Side-chain swaps in a minibinder against small ribosomal subunit protein uS8

The binder covers a surface of small ribosomal subunit protein uS8 made mostly of strands and loops. A loop rich in leucine and glycine lies beside the C-terminal tryptophan and a short strand, forming a largely nonpolar patch with charged residues around its rim.

Target sequence: MTMTDPIADMLSRVRNASNAHHDTVSMPSSKIKANIAEILKQEGYIANYTVEDAKVGKTLSLELKYSNTRERSIAGLRRVSKPGLRVYAKSTNLPQVLGGLGVAIISTSQGLLTDRQATEKGVGGEVLAYVW

Starting binder, 94 residues: ERERIRRLIPFLPKKLARWFQRIDRAIDEIKYLARNPGLMDEQLRRQLRNFVIMLIRKLQYLIRKTKGDPNMADAREAARYYIREWKKVKRMLD

Predicted structure:
């Protein structure tokens, strides 16, 4: 049930919209979702994101990215740590996705970081997702 | 031939060399998953196949983008090698 896992719901919405070659995907915003969107933008998986007021709460909208030959920028997304089955990694054994061509999103005491950023800062944390 | 290409990679511009090193490591990771039944559900297989297709196209783009640049000849040679190898990996995911 994706409503009990807002991160899994976000990843599913992004995956489905990307597979359908939509220009944007929208969802109810939250702090964690906006932070994930920032990592996706910094790593080049999405072109941009915005957070705008709605009648109730805020809406997060992601601008999806495609190449000149209509290739998707996101090949895959996987939810790793889930409610009821959390996954953590130490700073010395952070996961590497596809030899480093993908990223792992890590929730740390310093905020959400990629596996490379977390390694550089010497922090570990909860492995939220893989993106490639 | 793989070892010869690996010896070329450190002499490429730093950012590009890093990219090729990751490309080389990713081949083994995907082959491992493909050879171990039960490690890859259908969704993961499709996502990895799409990844391989995207990677091949990026390598082809590198060759086209750098056509005629003598300073990029080694990069084009590495790209051609990895295109061949990644096409083999794509067939494993078909």
């Amino acid at each position: 049930m994706t409503m009990t896992d807002p991160i899994a719901d976000m990843l599913s919405r992004v995956r489905n919209a990307s597979n359908a070659h939509h220009d944007t995907v929208s969802m109810p915003s939250s702090k964690i979702k906006a932070n994930i969107a920032e990592i996706l933008k910094q790593e080049g998986y999405i072109a941009n994101y915005t957070v705008e007021d709605a009648k109730v709460g805020k809406t997060l909208s992601l601008e999806l990215k495609y190449s000149n030959t209509r290739e998707r920028s996101i090949a895959g997304l996987r939810r790793v740590s889930k409610p009821g089955l959390r996954v953590y990694a130490k700073s010395t054994n952070l996961p590497q996705v596809l030899g480093g061509l993908g990223v792992a999103i890590i929730s740390t005491s310093q905020g959400l970081l990629t596996d490379r950023q977390a390694t550089e800062k010497g922090v570990g944390g909860e492995v939220l997702a893989y993106v490639w | 031939e793989r070892e010869r290409i690996r010896r070329l990679i450190p002499f490429l511009p730093k950012k590009l060399a890093r990219w090729f090193q990751r490309i080389d490591r990713a081949i083994d990771e995907i082959k491992y998953l493909a050879r171990n039944p039960g490690l890859m559900d259908e969704q993961l297989r499709r996502q990895l196949r799409n990844f391989v297709i995207m990677l091949i196209r990026k390598l082809q783009y590198l060759i086209r983008k750098t056509k005629g640049d003598p300073n990029m000849a080694d990069a084009r040679e590495a790209a051609r090698y990895y295109i061949r190898e990644w096409k083999k990996v794509k067939r494993m995911l078909d």

All structures and binding changes described here are computational predictions, with no measurement behind them. At the start, the binder's second helix lies along the target loop from L98 to L101. Its third helix runs across target A75, G76 and W132, flanked by salt bridges from binder D41 to target R78 and from binder R57 to target E71. Each trial makes swaps in the parent sequence, meaning the best binder so far, and is compared with it.

Trial 1, R22E/F51Y/R57K, gives a large predicted loss. In the parent sequence, R22 lies against target G99, G100 and L101, F51 sits among target A75, L98, L101 and W132, and R57 pairs with target E71. The variant cannot be placed reliably, so its contacts are unknown. A tyrosine hydroxyl may be costly in such nonpolar surroundings, but the charge reversal or the shorter lysine could also be responsible.

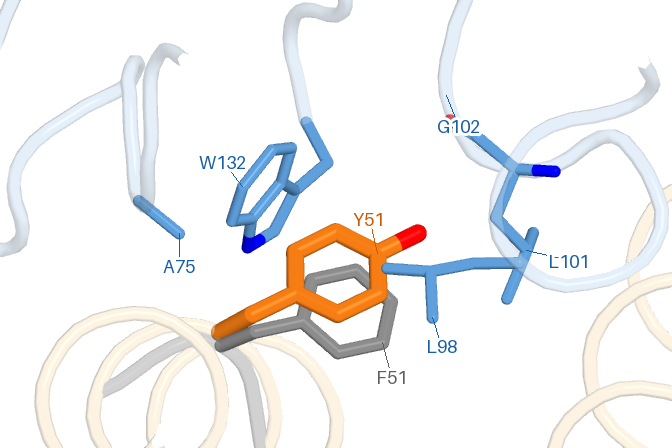
F51Y overlaid on the parent's pose, with the old side chain gray, the new one orange, and target residues including A75, L98, L101 and W132 blue. Throughout, dashed lines are the polar contacts of just the one model drawn; the discussion ignores those that don't recur across predictions.

In trial 2, Q43M/Q47V brings a large predicted loss. Binder Q43 only grazes target R15, whereas Q47 rests on target G76 and W132 and hydrogen-bonds to the backbone of L77. No dependable pose emerges for the variant. Valine is short and its side chain cannot form that bond, which may explain the result, although Q43M could contribute.

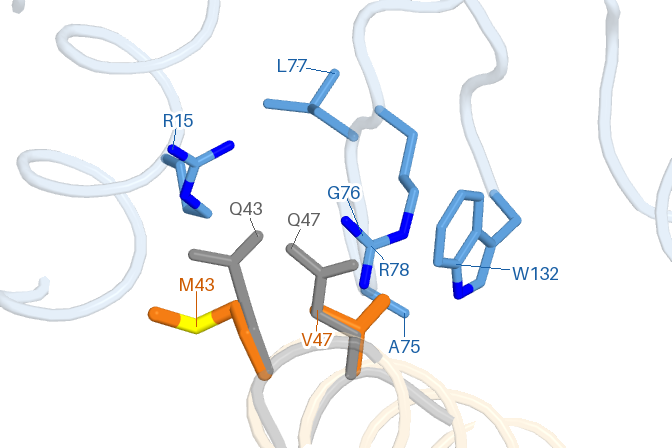
Q47V and Q43M overlaid on the parent's pose, near target R15, G76, L77 and W132.

Trial 3 introduces I23V/Q47E and yields a predicted gain. Binder V23 keeps the contact that isoleucine makes with target L101. E47 gives up the hydrogen bond to target L77 but forms a salt bridge with R15, and lies against A75 as well as G76 and W132. The new charge pair is the likelier source of the gain, though neither swap is tested alone. Both enter the parent sequence.

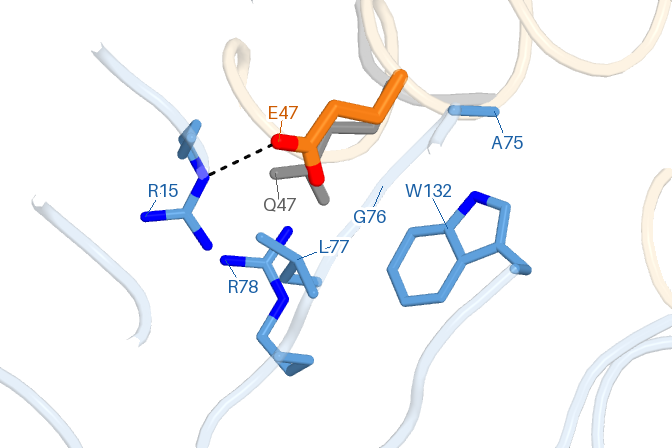
Q47E with target R15, A75, G76, L77 and W132.

For R25K/E47K, trial 4, the prediction is a large loss. The parent's R25 hydrogen-bonds to the backbone of target G99, and its E47 pairs with target R15. The variant's placement is uncertain, but a lysine at 47 would probably turn attraction to R15 into repulsion. Lysine at 25 may also hold the backbone less well than arginine does.

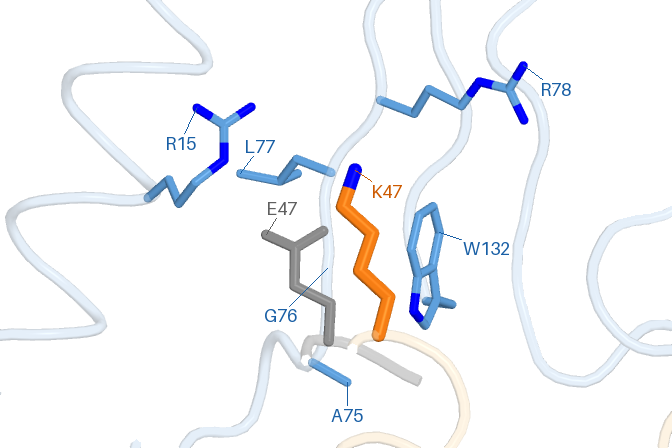
E47K with target R15, A75, G76 and W132.

Trial 5 makes the swaps E29F/R57E, and a large predicted loss follows. Binder E29 hydrogen-bonds to the backbone of target L98 and G99, which a phenyl ring cannot do. R57E meanwhile puts an acid in place of the partner of target E71. Either change could unsettle the interface, and the variant has no trustworthy pose to help separate them.

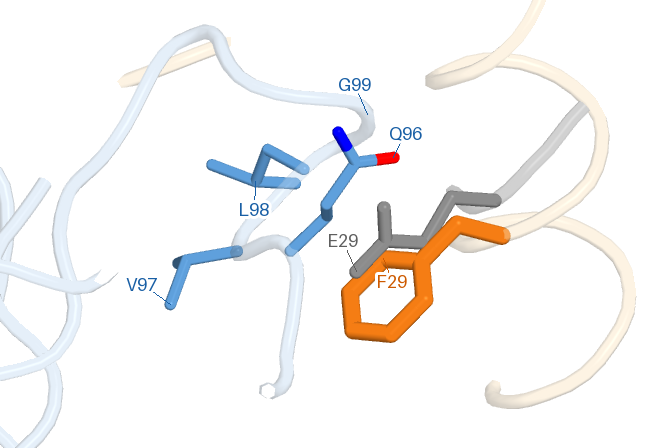
E29F beside target Q96, V97, L98 and G99.

E29P/F51R/R57K, in trial 6, also produces a large predicted loss, with no well-defined complex. Proline cannot make the side-chain bonds of E29 to the target loop and is likely to distort the binder's second helix. Arginine at 51 would bring a charge among target L98, L101 and W132. The shares of these swaps and of the milder R57K remain unresolved.

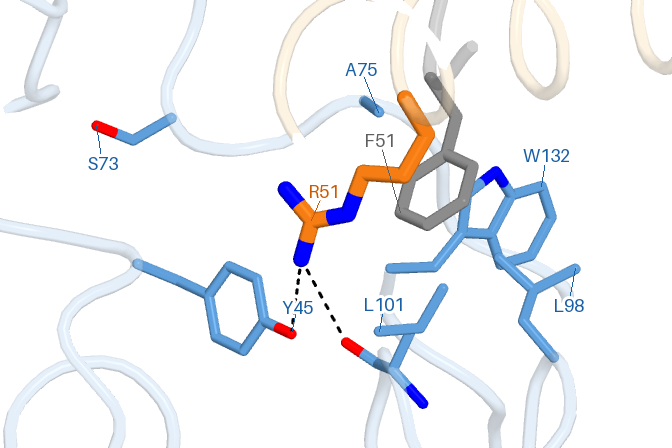
F51R among target A75, L98, L101 and W132.

Trial 7 combines V23I/L44I, at a large predicted loss. The restored I23 still touches target L101. Binder L44 contacts both R78 and W132 of the target, but I44 keeps only R78, and the salt bridge from binder D41 to R78 disappears. Branching next to the backbone seems to suit position 44 poorly, though the reversal at 23 may play a part.

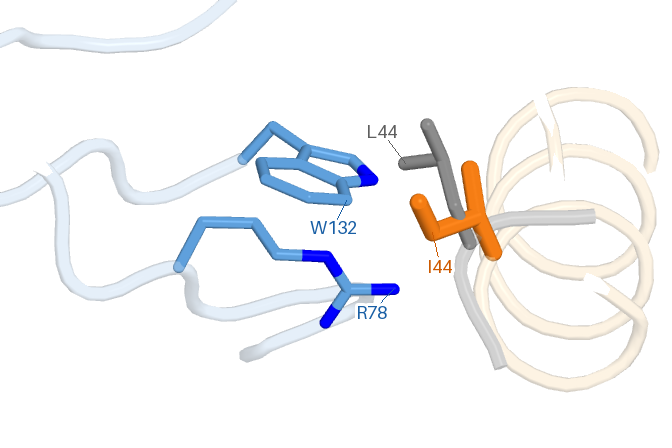
L44I next to target R78 and W132.

Trial 8 is the single swap N50L, a predicted gain. Asparagine hardly reaches target R72 and A75, while leucine settles against both. A nonpolar side chain plausibly fits the alanine methyl group and the hydrocarbon stem of the arginine, and leucine also favors a helix more than asparagine does. L50 is carried forward.

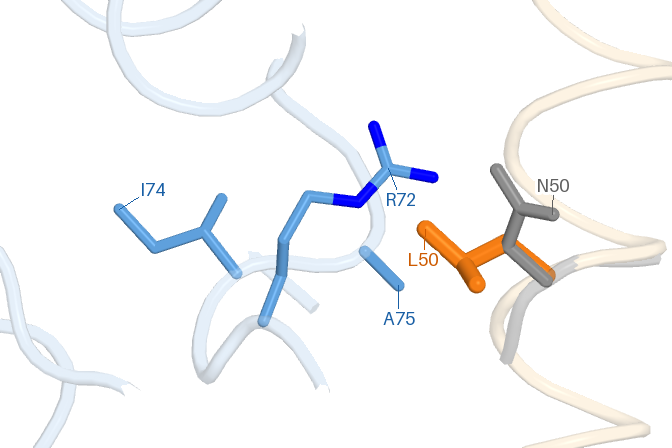
N50L with target R72, I74 and A75.

With L48F, trial 9 shows a predicted loss. Leucine and phenylalanine both lie against target L98 and W132, so the contacts alone do not explain the difference. The larger, rigid ring may fit the available space less comfortably.

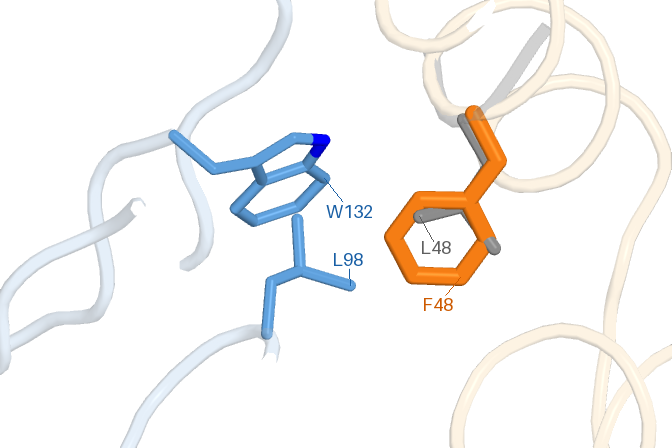
L48F with target L98 and W132.

Trial 10 tests E47R alone and returns a large predicted loss. The glutamate that pairs with target R15 becomes a residue of the same charge as R15, and the binder no longer has a reliable pose. This swap is enough to do the damage, which supports the inference that a positive charge at 47 also matters in trial 4.

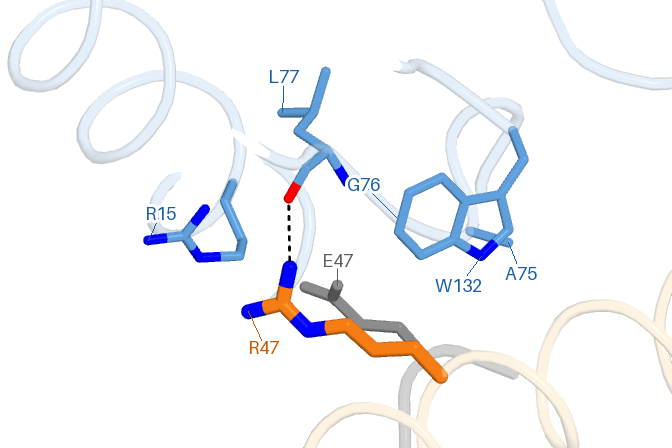
E47R near target R15, G76, L77 and W132.

A26I, in trial 11, leads to a large predicted loss. Binder A26 sits against target L98, between R25 and E29, which both bond to the backbone of the target loop. The variant's arrangement is unresolved, but a bulky side chain here would probably push helix and loop apart, outweighing any benefit from added nonpolar surface.

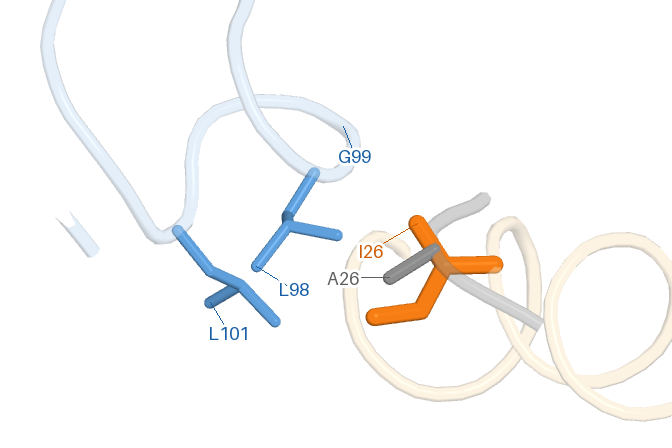
A26I beside target L98, G99 and L101.

Trial 12, R25M/Q43M, results in a predicted loss. Binder M25 still lies on target G99 but lacks the arginine's hydrogen bond to its backbone. Position 43 rests against target R15 as either glutamine or methionine. The missing bond is the simplest explanation, although the two swaps are not separated.

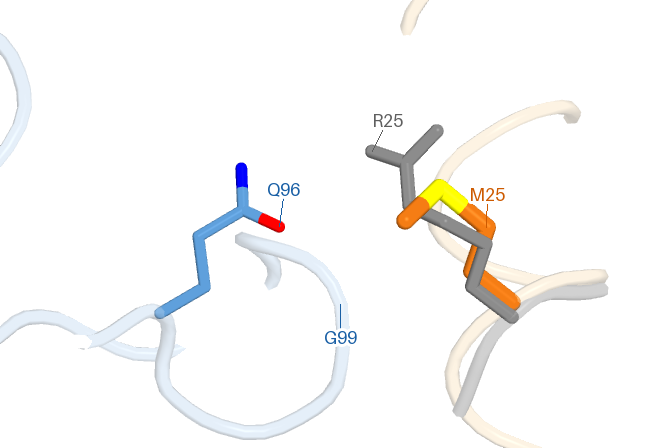
R25M with target Q96 and G99.

In trial 13, I27L/D74N/W86F delivers a predicted gain. None of these positions, one in the binder's second helix and two in its fourth, is in steady contact with the target before or after. Elsewhere, binder Q43 acquires a hydrogen bond to target R15, while binder M54 and R57 lose their packing against target S73 and E71, respectively. A small adjustment of the helical bundle is possible, but the contacts offer no clear cause. All three swaps join the parent sequence.

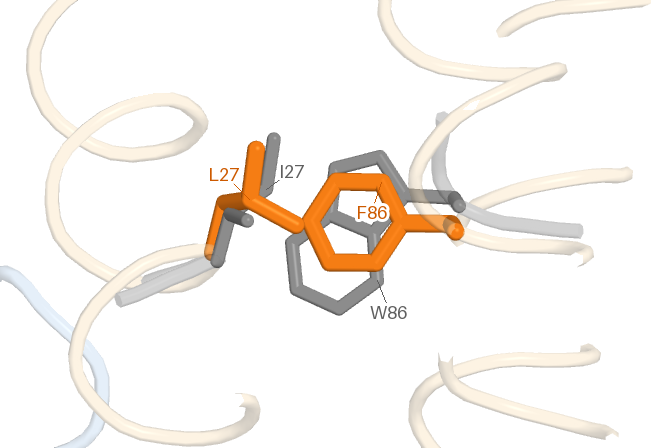
I27L and W86F in the binder, with no target residue near enough to be drawn.

Trial 14 makes the swap L44V, for a predicted loss. Leucine reaches target W132, whereas valine misses it and only brushes R78. The hydrogen bond from binder Q43 to target R15 also goes. Together with trial 7, this suggests that leucine's shape reaches the tryptophan in a way that the beta-branched isoleucine and valine do not.

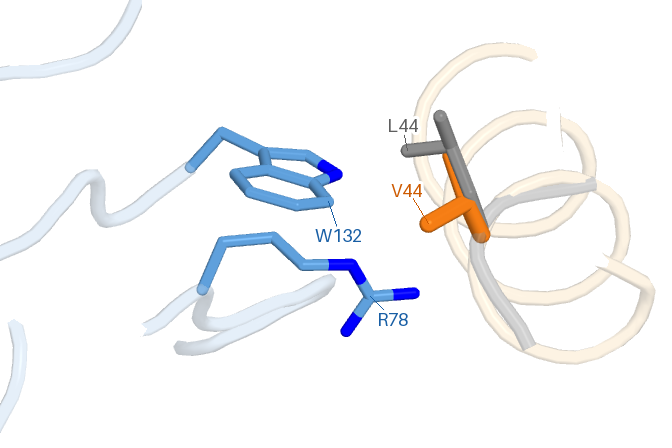
L44V next to target R78 and W132.

R22N/E29D/E47V gives trial 15 a large predicted loss, and the binder's position becomes uncertain. All three swaps shorten a contacting side chain. N22 would cover less of target G99 to L101, D29 may fall short of that loop's backbone, and V47 cannot pair with target R15. Any or all of these could be at fault.

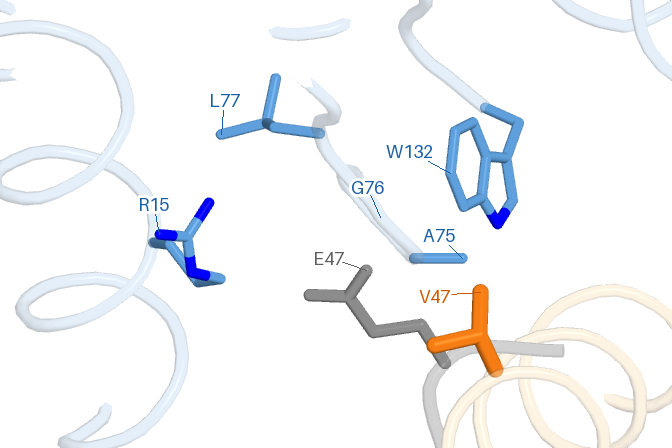
E47V near target R15, A75, G76 and W132.

Trial 16 applies R22K/E47Q/L50N, and the outcome is a predicted loss. Binder K22 keeps the loop contacts and avoids the close approach of R22 to the like-charged target R116. Q47 recovers its bond to target L77 but loses the salt bridge with R15, and N50 largely withdraws from target R72 and A75. Binder R57 regains packing against target E71. The two reversions probably account for the loss, in line with trials 3 and 8, leaving the effect of K22 unknown.

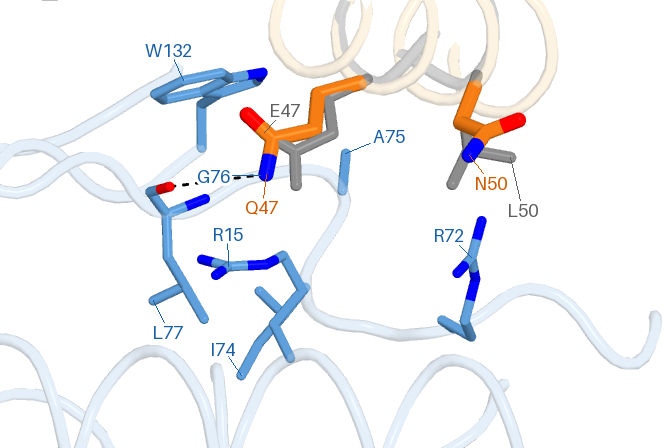
E47Q and L50N with target R15, R72, A75, L77 and W132.

In trial 17, L50I leaves predicted binding essentially unchanged. Isoleucine keeps the contact with target A75 but not the one with R72, which suggests that nonpolar cover of A75 is the more useful part of this position's role. The parent sequence retains leucine.

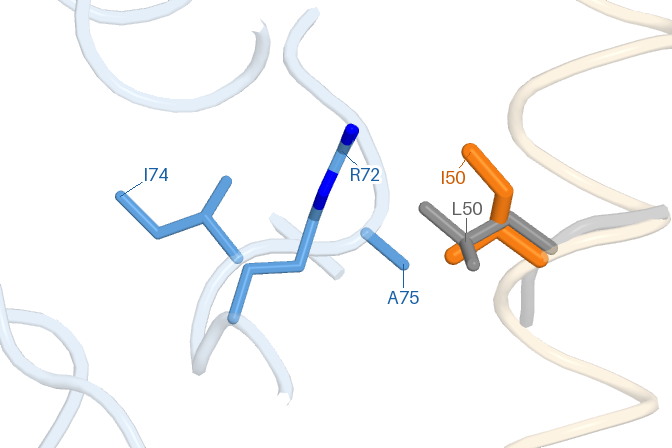
L50I with target R72, I74 and A75.

The best design overall is that of trial 13. It carries I23V/I27L/Q47E/N50L/D74N/W86F and shows a large predicted gain over the start, with a confidently modelled interface.

Final binder sequence: ERERIRRLIPFLPKKLARWFQRVDRALDEIKYLARNPGLMDEQLRRELRLFVIMLIRKLQYLIRKTKGDPNMANAREAARYYIREFKKVKRMLD

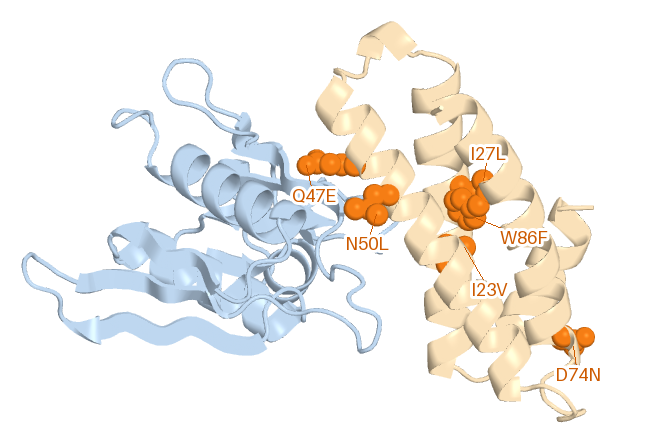
The final complex, with the target pale blue, the binder pale orange and the side chains that differ from the start as orange spheres.

Against this surface of uS8, the predictions favor a closely fitted nonpolar center. Binder F51 lies among target A75, L98, L101 and W132, supported by V23 and L55 on L101 and by A26, I30 and L48 on L98. Single swaps favor a small residue at 26, leucine over valine at 44 to reach target W132, leucine over phenylalanine at 48, and leucine or isoleucine at 50 to cover target A75.

Around that center, the predictions favor glutamate at binder position 47, opposite target R15. They also support keeping R25 and E29 for hydrogen bonds to the target loop's backbone, though the evidence for these, as for F51, comes only from combined swaps. Binder D41, Q43 and R57 complete the rim by pairing with target R78, R15 and E71, respectively. The changes to avoid for predicted binding are a positive charge at 47, added bulk at 26 or 48, beta-branching at 44 and, less certainly, polar groups at 51 or side chains at 25 and 29 that cannot hydrogen-bond to the loop.